# Mutations in an antibody Fv modelled against bacterial ferredoxin

Target, a bacterial ferredoxin: MPKITLLKDDKEYILDAEIGENILEIALANDIEIQHNCGGVCACSTCHIHVLDGMENLSELTDEEEEQLDEAWDLSLDSRLSCQCVVSGDAKVKVIN

Starting Fv, with heavy (HC) and light (LC) chains each numbered sequentially: VH: QVQLVQSGAEVKKPGSSVKVSCKASGGSFSVAVISWVRQAPGQGLEWMGWIFVLYDSTNYAQKFQGRVIITADESSNTAYMELNSLKSEDTAVYYCAKDRLHRSVGPIRTIRFFIHIWGQGTMVTVSS VL: DIVLTQTPLSLPVSLGDQASISCRSSQSLLDSDGNNWLHWYLQKPGQSPKLLIYKASKRESGVPDRFSGSGSGTDFTLKISRVEAEDLGVYFCSQSLENSPYTFGAGTKLELK

All structures and binding outcomes described here were predicted computationally, not measured.

## Trial 1: HC S28R and LC E60R

HC Ser28, in CDR-H1, hydrogen-bonded to the target backbone at Ala72, Asp74 and Leu75, while framework LC Glu60 lay near the like-charged target Glu67. The variant's predicted affinity came out far behind that of the starting design, which remained the baseline. No reliable binding pose emerged. Although arginine complements an acidic surface, it may have been too large for the serine's site.

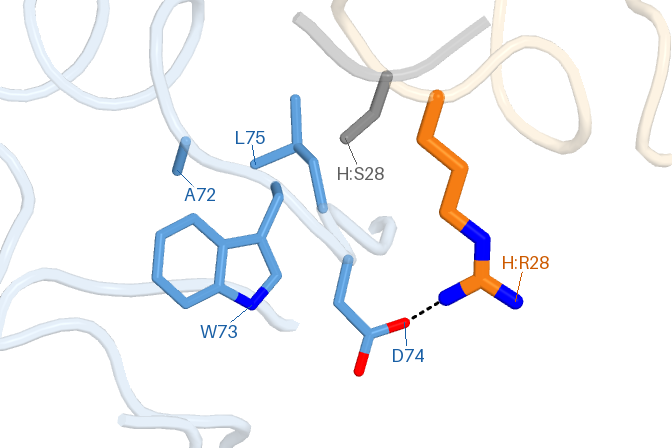
HC S28R beside target Ala72, Trp73, Asp74 and Leu75, with the old side chain gray, the new one orange and target residues blue. In every panel, a dashed line is a polar contact in that particular model; the text goes by what most predictions agree on, which may be fewer bonds.

## Trial 2: HC L101F and LC Y54Q

HC Leu101, in CDR-H3, grazed target Glu66 and Leu77. LC Tyr54, in CDR-L2, rested against target Asp63 and hydrogen-bonded to Glu67. All told, the variant was predicted to bind more strongly and became the baseline.

HC Phe101 packed against target Leu77, whereas LC Gln54 only brushed target Asp63. Nearby, LC Lys58 moved its salt bridge from target Asp63 to Glu64, and target Glu67 traded a salt bridge with HC Arg100 for a hydrogen bond with LC Ser61. Better burial of the target leucine plausibly helped, although neither mutation was tested alone.

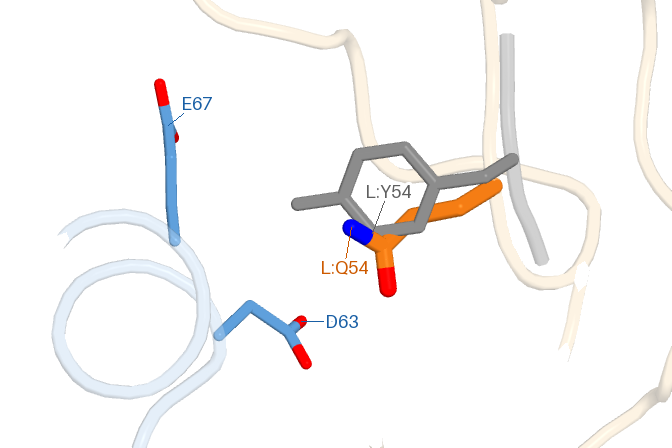
LC Y54Q with target Asp63 and Glu67.

## Trial 3: HC S104T and HC H116F

In CDR-H3, HC Ser104 lightly touched target Glu60, and HC His116 hydrogen-bonded to target Asp70. The predicted effect on binding was favorable, and both mutations were carried forward.

HC Thr104 remained peripheral, and HC Phe116 lay against target Asp70. That aspartate switched its salt bridge from HC Lys98 to HC Arg100, which also gained packing with target Glu66. The benefit may have come from this rearrangement more than from the ring's own contact.

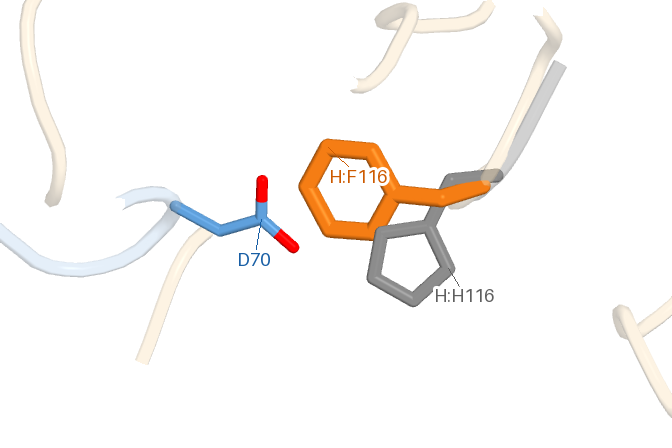
HC H116F with target Asp70.

## Trial 4: HC R100K and HC F116R

HC Arg100 lay along target Glu66, Glu67 and Asp70, forming a salt bridge with the aspartate, which HC Phe116 also contacted. Set against the baseline, the variant's computed affinity fell far behind. The complex could not be modelled with confidence. Lysine lacks arginine's broad guanidinium group, and a new charge at HC position 116 may also have disturbed the site.

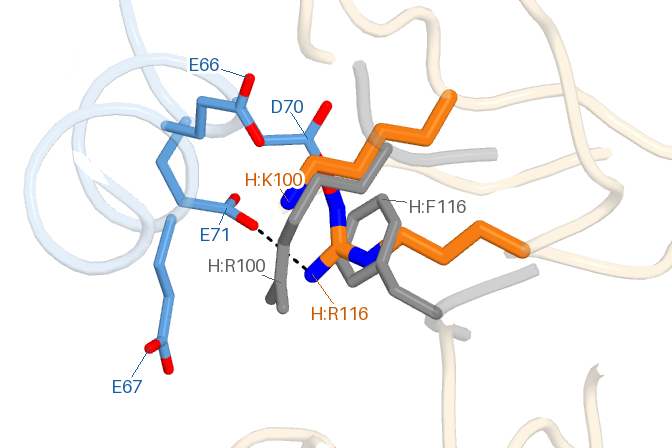
HC R100K and HC F116R with target Glu66, Glu67, Asp70 and Glu71.

## Trial 5: HC F101Y and HC R109N

HC Phe101 contacted target Leu77. HC Arg109, also in CDR-H3, leaned on target Met55 and formed a salt bridge with Asp78. Overall, the variant was predicted to bind much more weakly and was discarded. HC Tyr101 preserved the leucine contact, but HC Asn109 made no stable contact. Losing the long, charged arginine was the likelier cause, though a cost from the tyrosine hydroxyl could not be excluded.

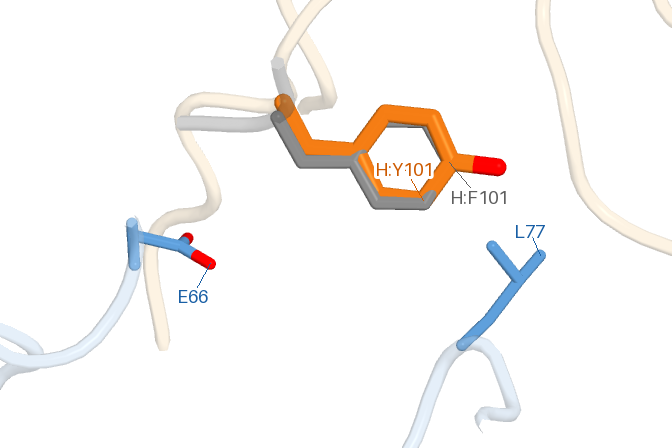
HC F101Y with target Glu66 and Leu77.

## Trial 6: HC D99E and HC V105A

Within CDR-H3, HC Asp99 had no persistent target contact. HC Val105 packed against target Met55 and Glu60, and its backbone hydrogen-bonded to target Glu56 and Glu60. The modelled effect on binding was favorable, making this variant the baseline.

HC Ala105 kept all of these interactions, suggesting that a methyl group sufficed, and HC Glu99 remained unengaged. HC Val2 gained packing with target Asp70, while HC Ile111 lost its packing with target Leu77. These contacts did not clearly explain the gain.

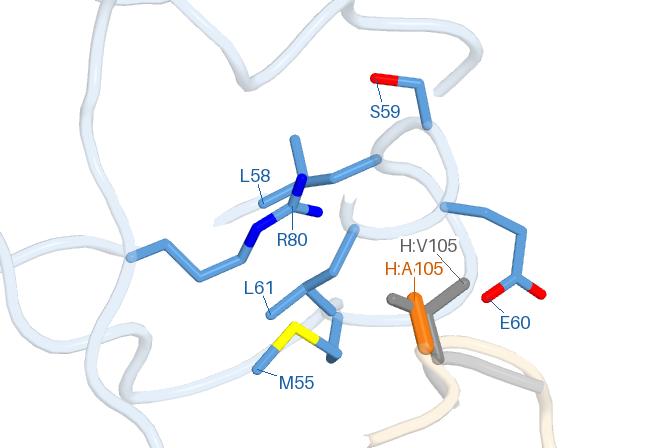
HC V105A with target Met55, Leu58, Ser59, Glu60, Leu61 and Arg80.

## Trial 7: HC L54V and HC R103G

HC Leu54, in CDR-H2, contacted target Leu77. HC Arg103, in CDR-H3, lay against target Leu61, held Glu66 through a salt bridge and a backbone hydrogen bond, and hydrogen-bonded to the target backbone at Leu77 and Ser79. Predicted affinity came out far below the baseline, which was retained. No dependable pose was found. Removing the arginine's extensive network probably mattered more than shortening the leucine.

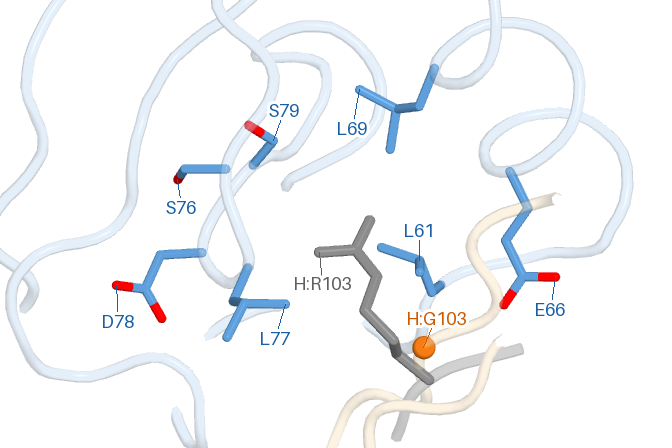
HC R103G with target Leu61, Glu66, Leu77, Ser79 and neighboring residues.

## Trial 8: HC S28K and HC A105G

HC Ser28 shared a backbone hydrogen bond with target Ala72 and touched Leu75, while HC Ala105 sat against target Met55 and Glu60. The variant was expected to bind far more weakly and was not kept. Its placement on the target was uncertain. Lysine, like arginine earlier, may have crowded the serine's site, while glycine removed a packing methyl group and may have loosened CDR-H3.

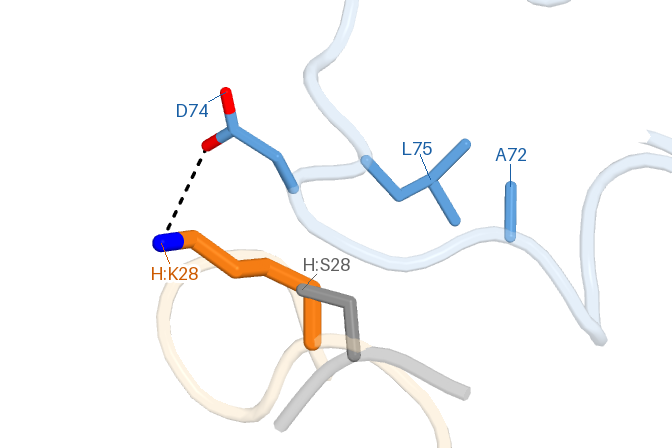
HC S28K with target Ala72, Asp74 and Leu75.

## Trial 9: HC L54I and LC Q54Y

HC Leu54 packed against target Leu77, and LC Gln54 by now rested on target Asp63. The predicted effect on binding was roughly neutral, leaving the baseline unchanged.

HC Ile54 only skimmed target Leu77, which gained a contact with HC Val31. The restored LC Tyr54 packed against target Asp63 and Glu67 and hydrogen-bonded to the latter. Either both positions were tolerant or opposing effects cancelled.

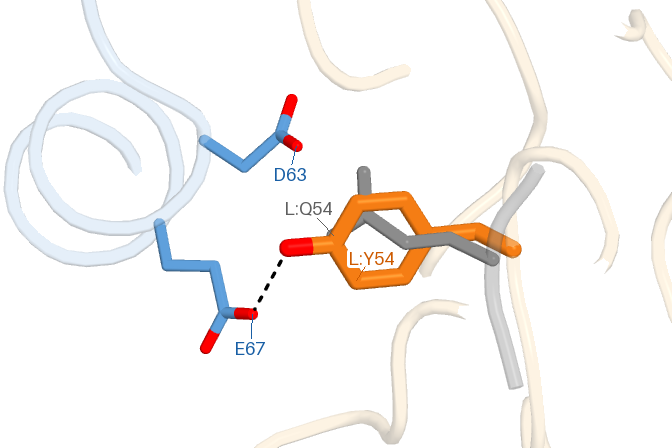
LC Q54Y with target Asp63 and Glu67.

## Trial 10: HC S28T and LC S61V

HC Ser28 engaged target Ala72 and Leu75, and framework LC Ser61 hydrogen-bonded to target Glu67 through both backbone and side chain. Computed affinity came out about even with the baseline, and neither mutation was adopted.

HC Thr28 hydrogen-bonded to the target backbone at Ala72, Asp74 and Leu75. LC Val61 lost the bonds to target Glu67, but LC Gln54 gained one, perhaps compensating. A small hydroxyl-bearing residue appeared to suit HC position 28.

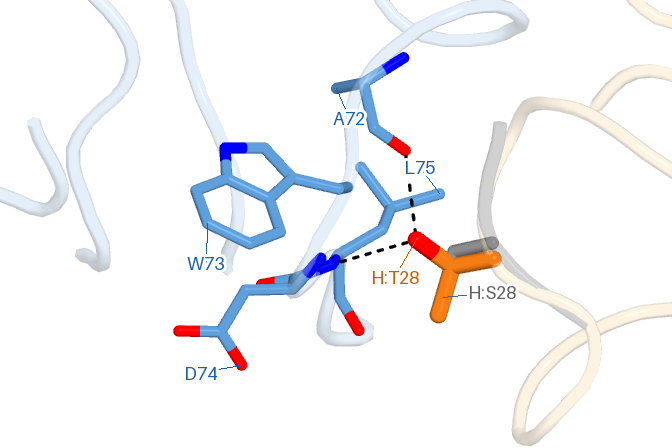
HC S28T with target Ala72, Trp73, Asp74 and Leu75.

## Trial 11: HC G27R and HC K98T

HC Gly27, in CDR-H1, made glancing contact with target Asp70 through Trp73, and HC Lys98, in CDR-H3, just reached target Asp70. All told, the variant was predicted to bind much more weakly and was set aside. It had no well-defined pose. Such light contacts did not explain the loss, although either original residue may have supported its loop's shape.

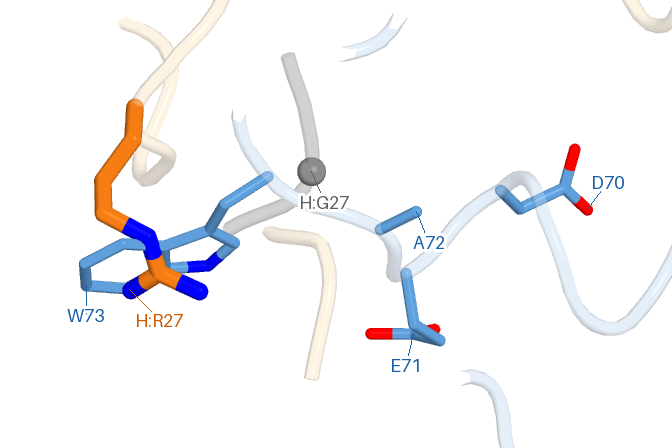
HC G27R, laid onto the baseline pose, with target Asp70, Glu71, Ala72 and Trp73.

## Trial 12: HC G27L and HC A105E

HC Gly27 bordered target Asp70 through Trp73, and HC Ala105 contacted target Met55, Glu56 and Glu60. The computed effect on binding was strongly unfavorable, so the baseline stood. No convincing complex was obtained. The target's acidic residues may have repelled the new glutamate, and leucine, like arginine, may have been too bulky to replace the glycine.

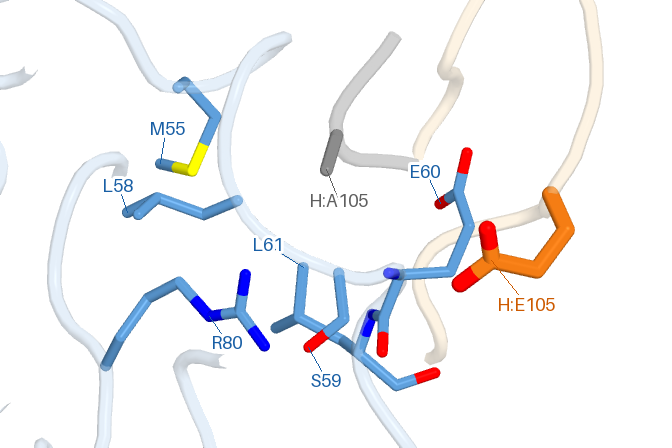
HC A105E, laid onto the baseline pose, with target Met55, Leu58, Ser59, Glu60, Leu61 and Arg80.

## Trial 13: HC F116A and LC E60L

HC Phe116 lay against target Asp70, and LC Glu60 remained close to target Glu67. The variant's predicted affinity was about level with the baseline, which was kept.

HC Ala116 made no lasting contact, and LC Leu60 merely brushed target Glu67. HC Val2 and LC Gln54 also lost their packing against the target. The phenyl ring seemed dispensable here, although relief of charge repulsion could have masked its loss.

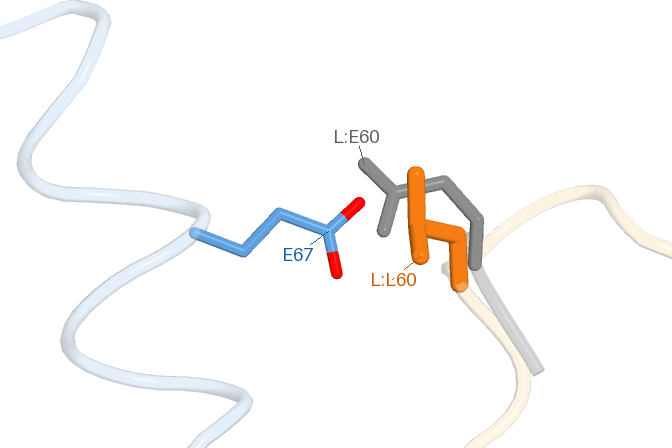
LC E60L with target Glu67.

## Trial 14: HC R100K and HC F101L

HC Arg100 packed along target Glu66 and Glu67 and paired with Asp70, while HC Phe101 covered target Leu77. The variant was modelled as binding far more weakly and was dropped. No pose could be assigned reliably. A second large loss involving HC R100K suggested that positive charge alone was insufficient, but this variant also lacked the aromatic ring, so the causes could not be separated.

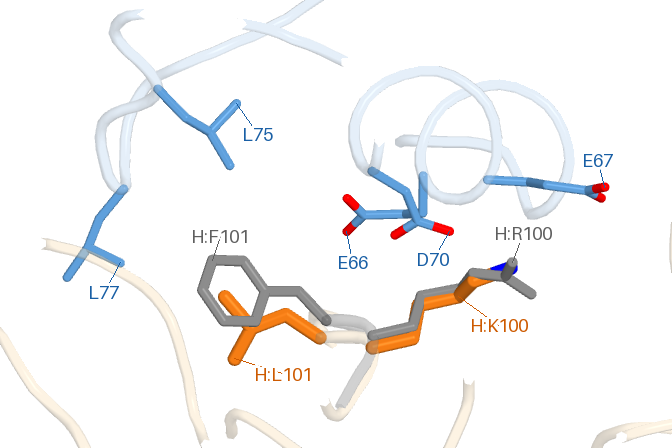
HC R100K and HC F101L, laid onto the baseline pose, with target Glu66, Glu67, Asp70, Leu75 and Leu77.

## Trial 15: HC F52Y and HC F116I

HC Phe52, in CDR-H2, packed against target Leu77, and HC Phe116 against target Asp70. The predicted effect on binding was strongly unfavorable, and the baseline was retained. The binding orientation was unresolved. The added hydroxyl may have fitted poorly in the hydrophobic cluster. Since alanine had been tolerated at HC position 116, any cost from isoleucine more likely reflected its branching than the missing ring.

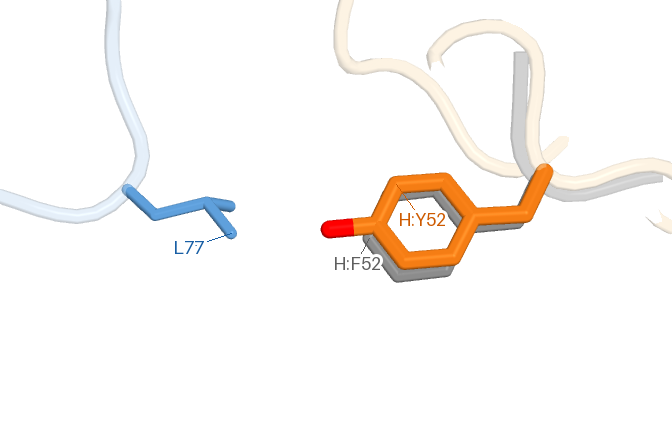
HC F52Y, laid onto the baseline pose, with target Leu77.

## Final design and predicted preferences

The best design came from trial 6 and carried HC D99E, L101F, S104T, V105A and H116F, together with LC Y54Q. Its predicted binding was far better than that of the starting Fv.

Final sequence: VH: QVQLVQSGAEVKKPGSSVKVSCKASGGSFSVAVISWVRQAPGQGLEWMGWIFVLYDSTNYAQKFQGRVIITADESSNTAYMELNSLKSEDTAVYYCAKERFHRTAGPIRTIRFFIFIWGQGTMVTVSS VL: DIVLTQTPLSLPVSLGDQASISCRSSQSLLDSDGNNWLHWYLQKPGQSPKLLIQKASKRESGVPDRFSGSGSGTDFTLKISRVEAEDLGVYFCSQSLENSPYTFGAGTKLELK

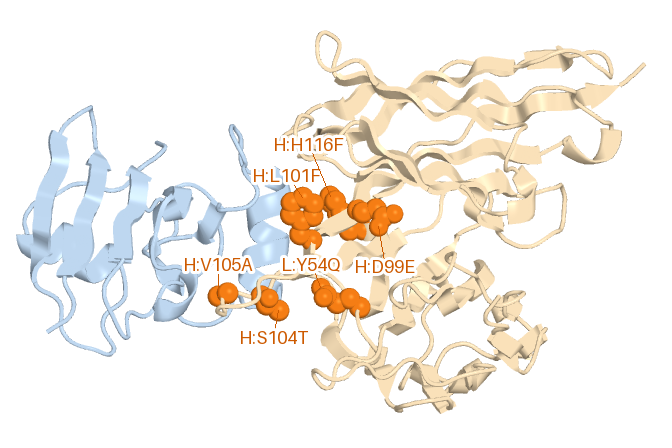
The whole final complex, with the target pale blue, the binder pale orange and side chains that differ from the start as orange spheres.

The predictions favored a hydrophobic cluster around target Leu77, formed by HC Phe52, Leu54, Tyr55 and Phe101. They also favored arginines at HC positions 100, 103 and 109, which combined packing with salt bridges to target Asp70, Glu66 and Asp78, respectively. Small residues suited close approaches to the target: glycine at HC 27, serine or threonine at HC 28, and alanine at HC 105. LC Lys55 and Lys58 paired with target Asp63, while LC positions 54, 60 and 61 appeared tolerant of change.

The predictions argued against adding positive charge indiscriminately to match this acidic target. Large losses accompanied long side chains at HC 27 or 28, replacement of any of the three arginines, glycine or glutamate at HC 105, tyrosine at HC 52, and arginine or isoleucine at HC 116. Because every trial paired two mutations, each single-position preference remains an inference.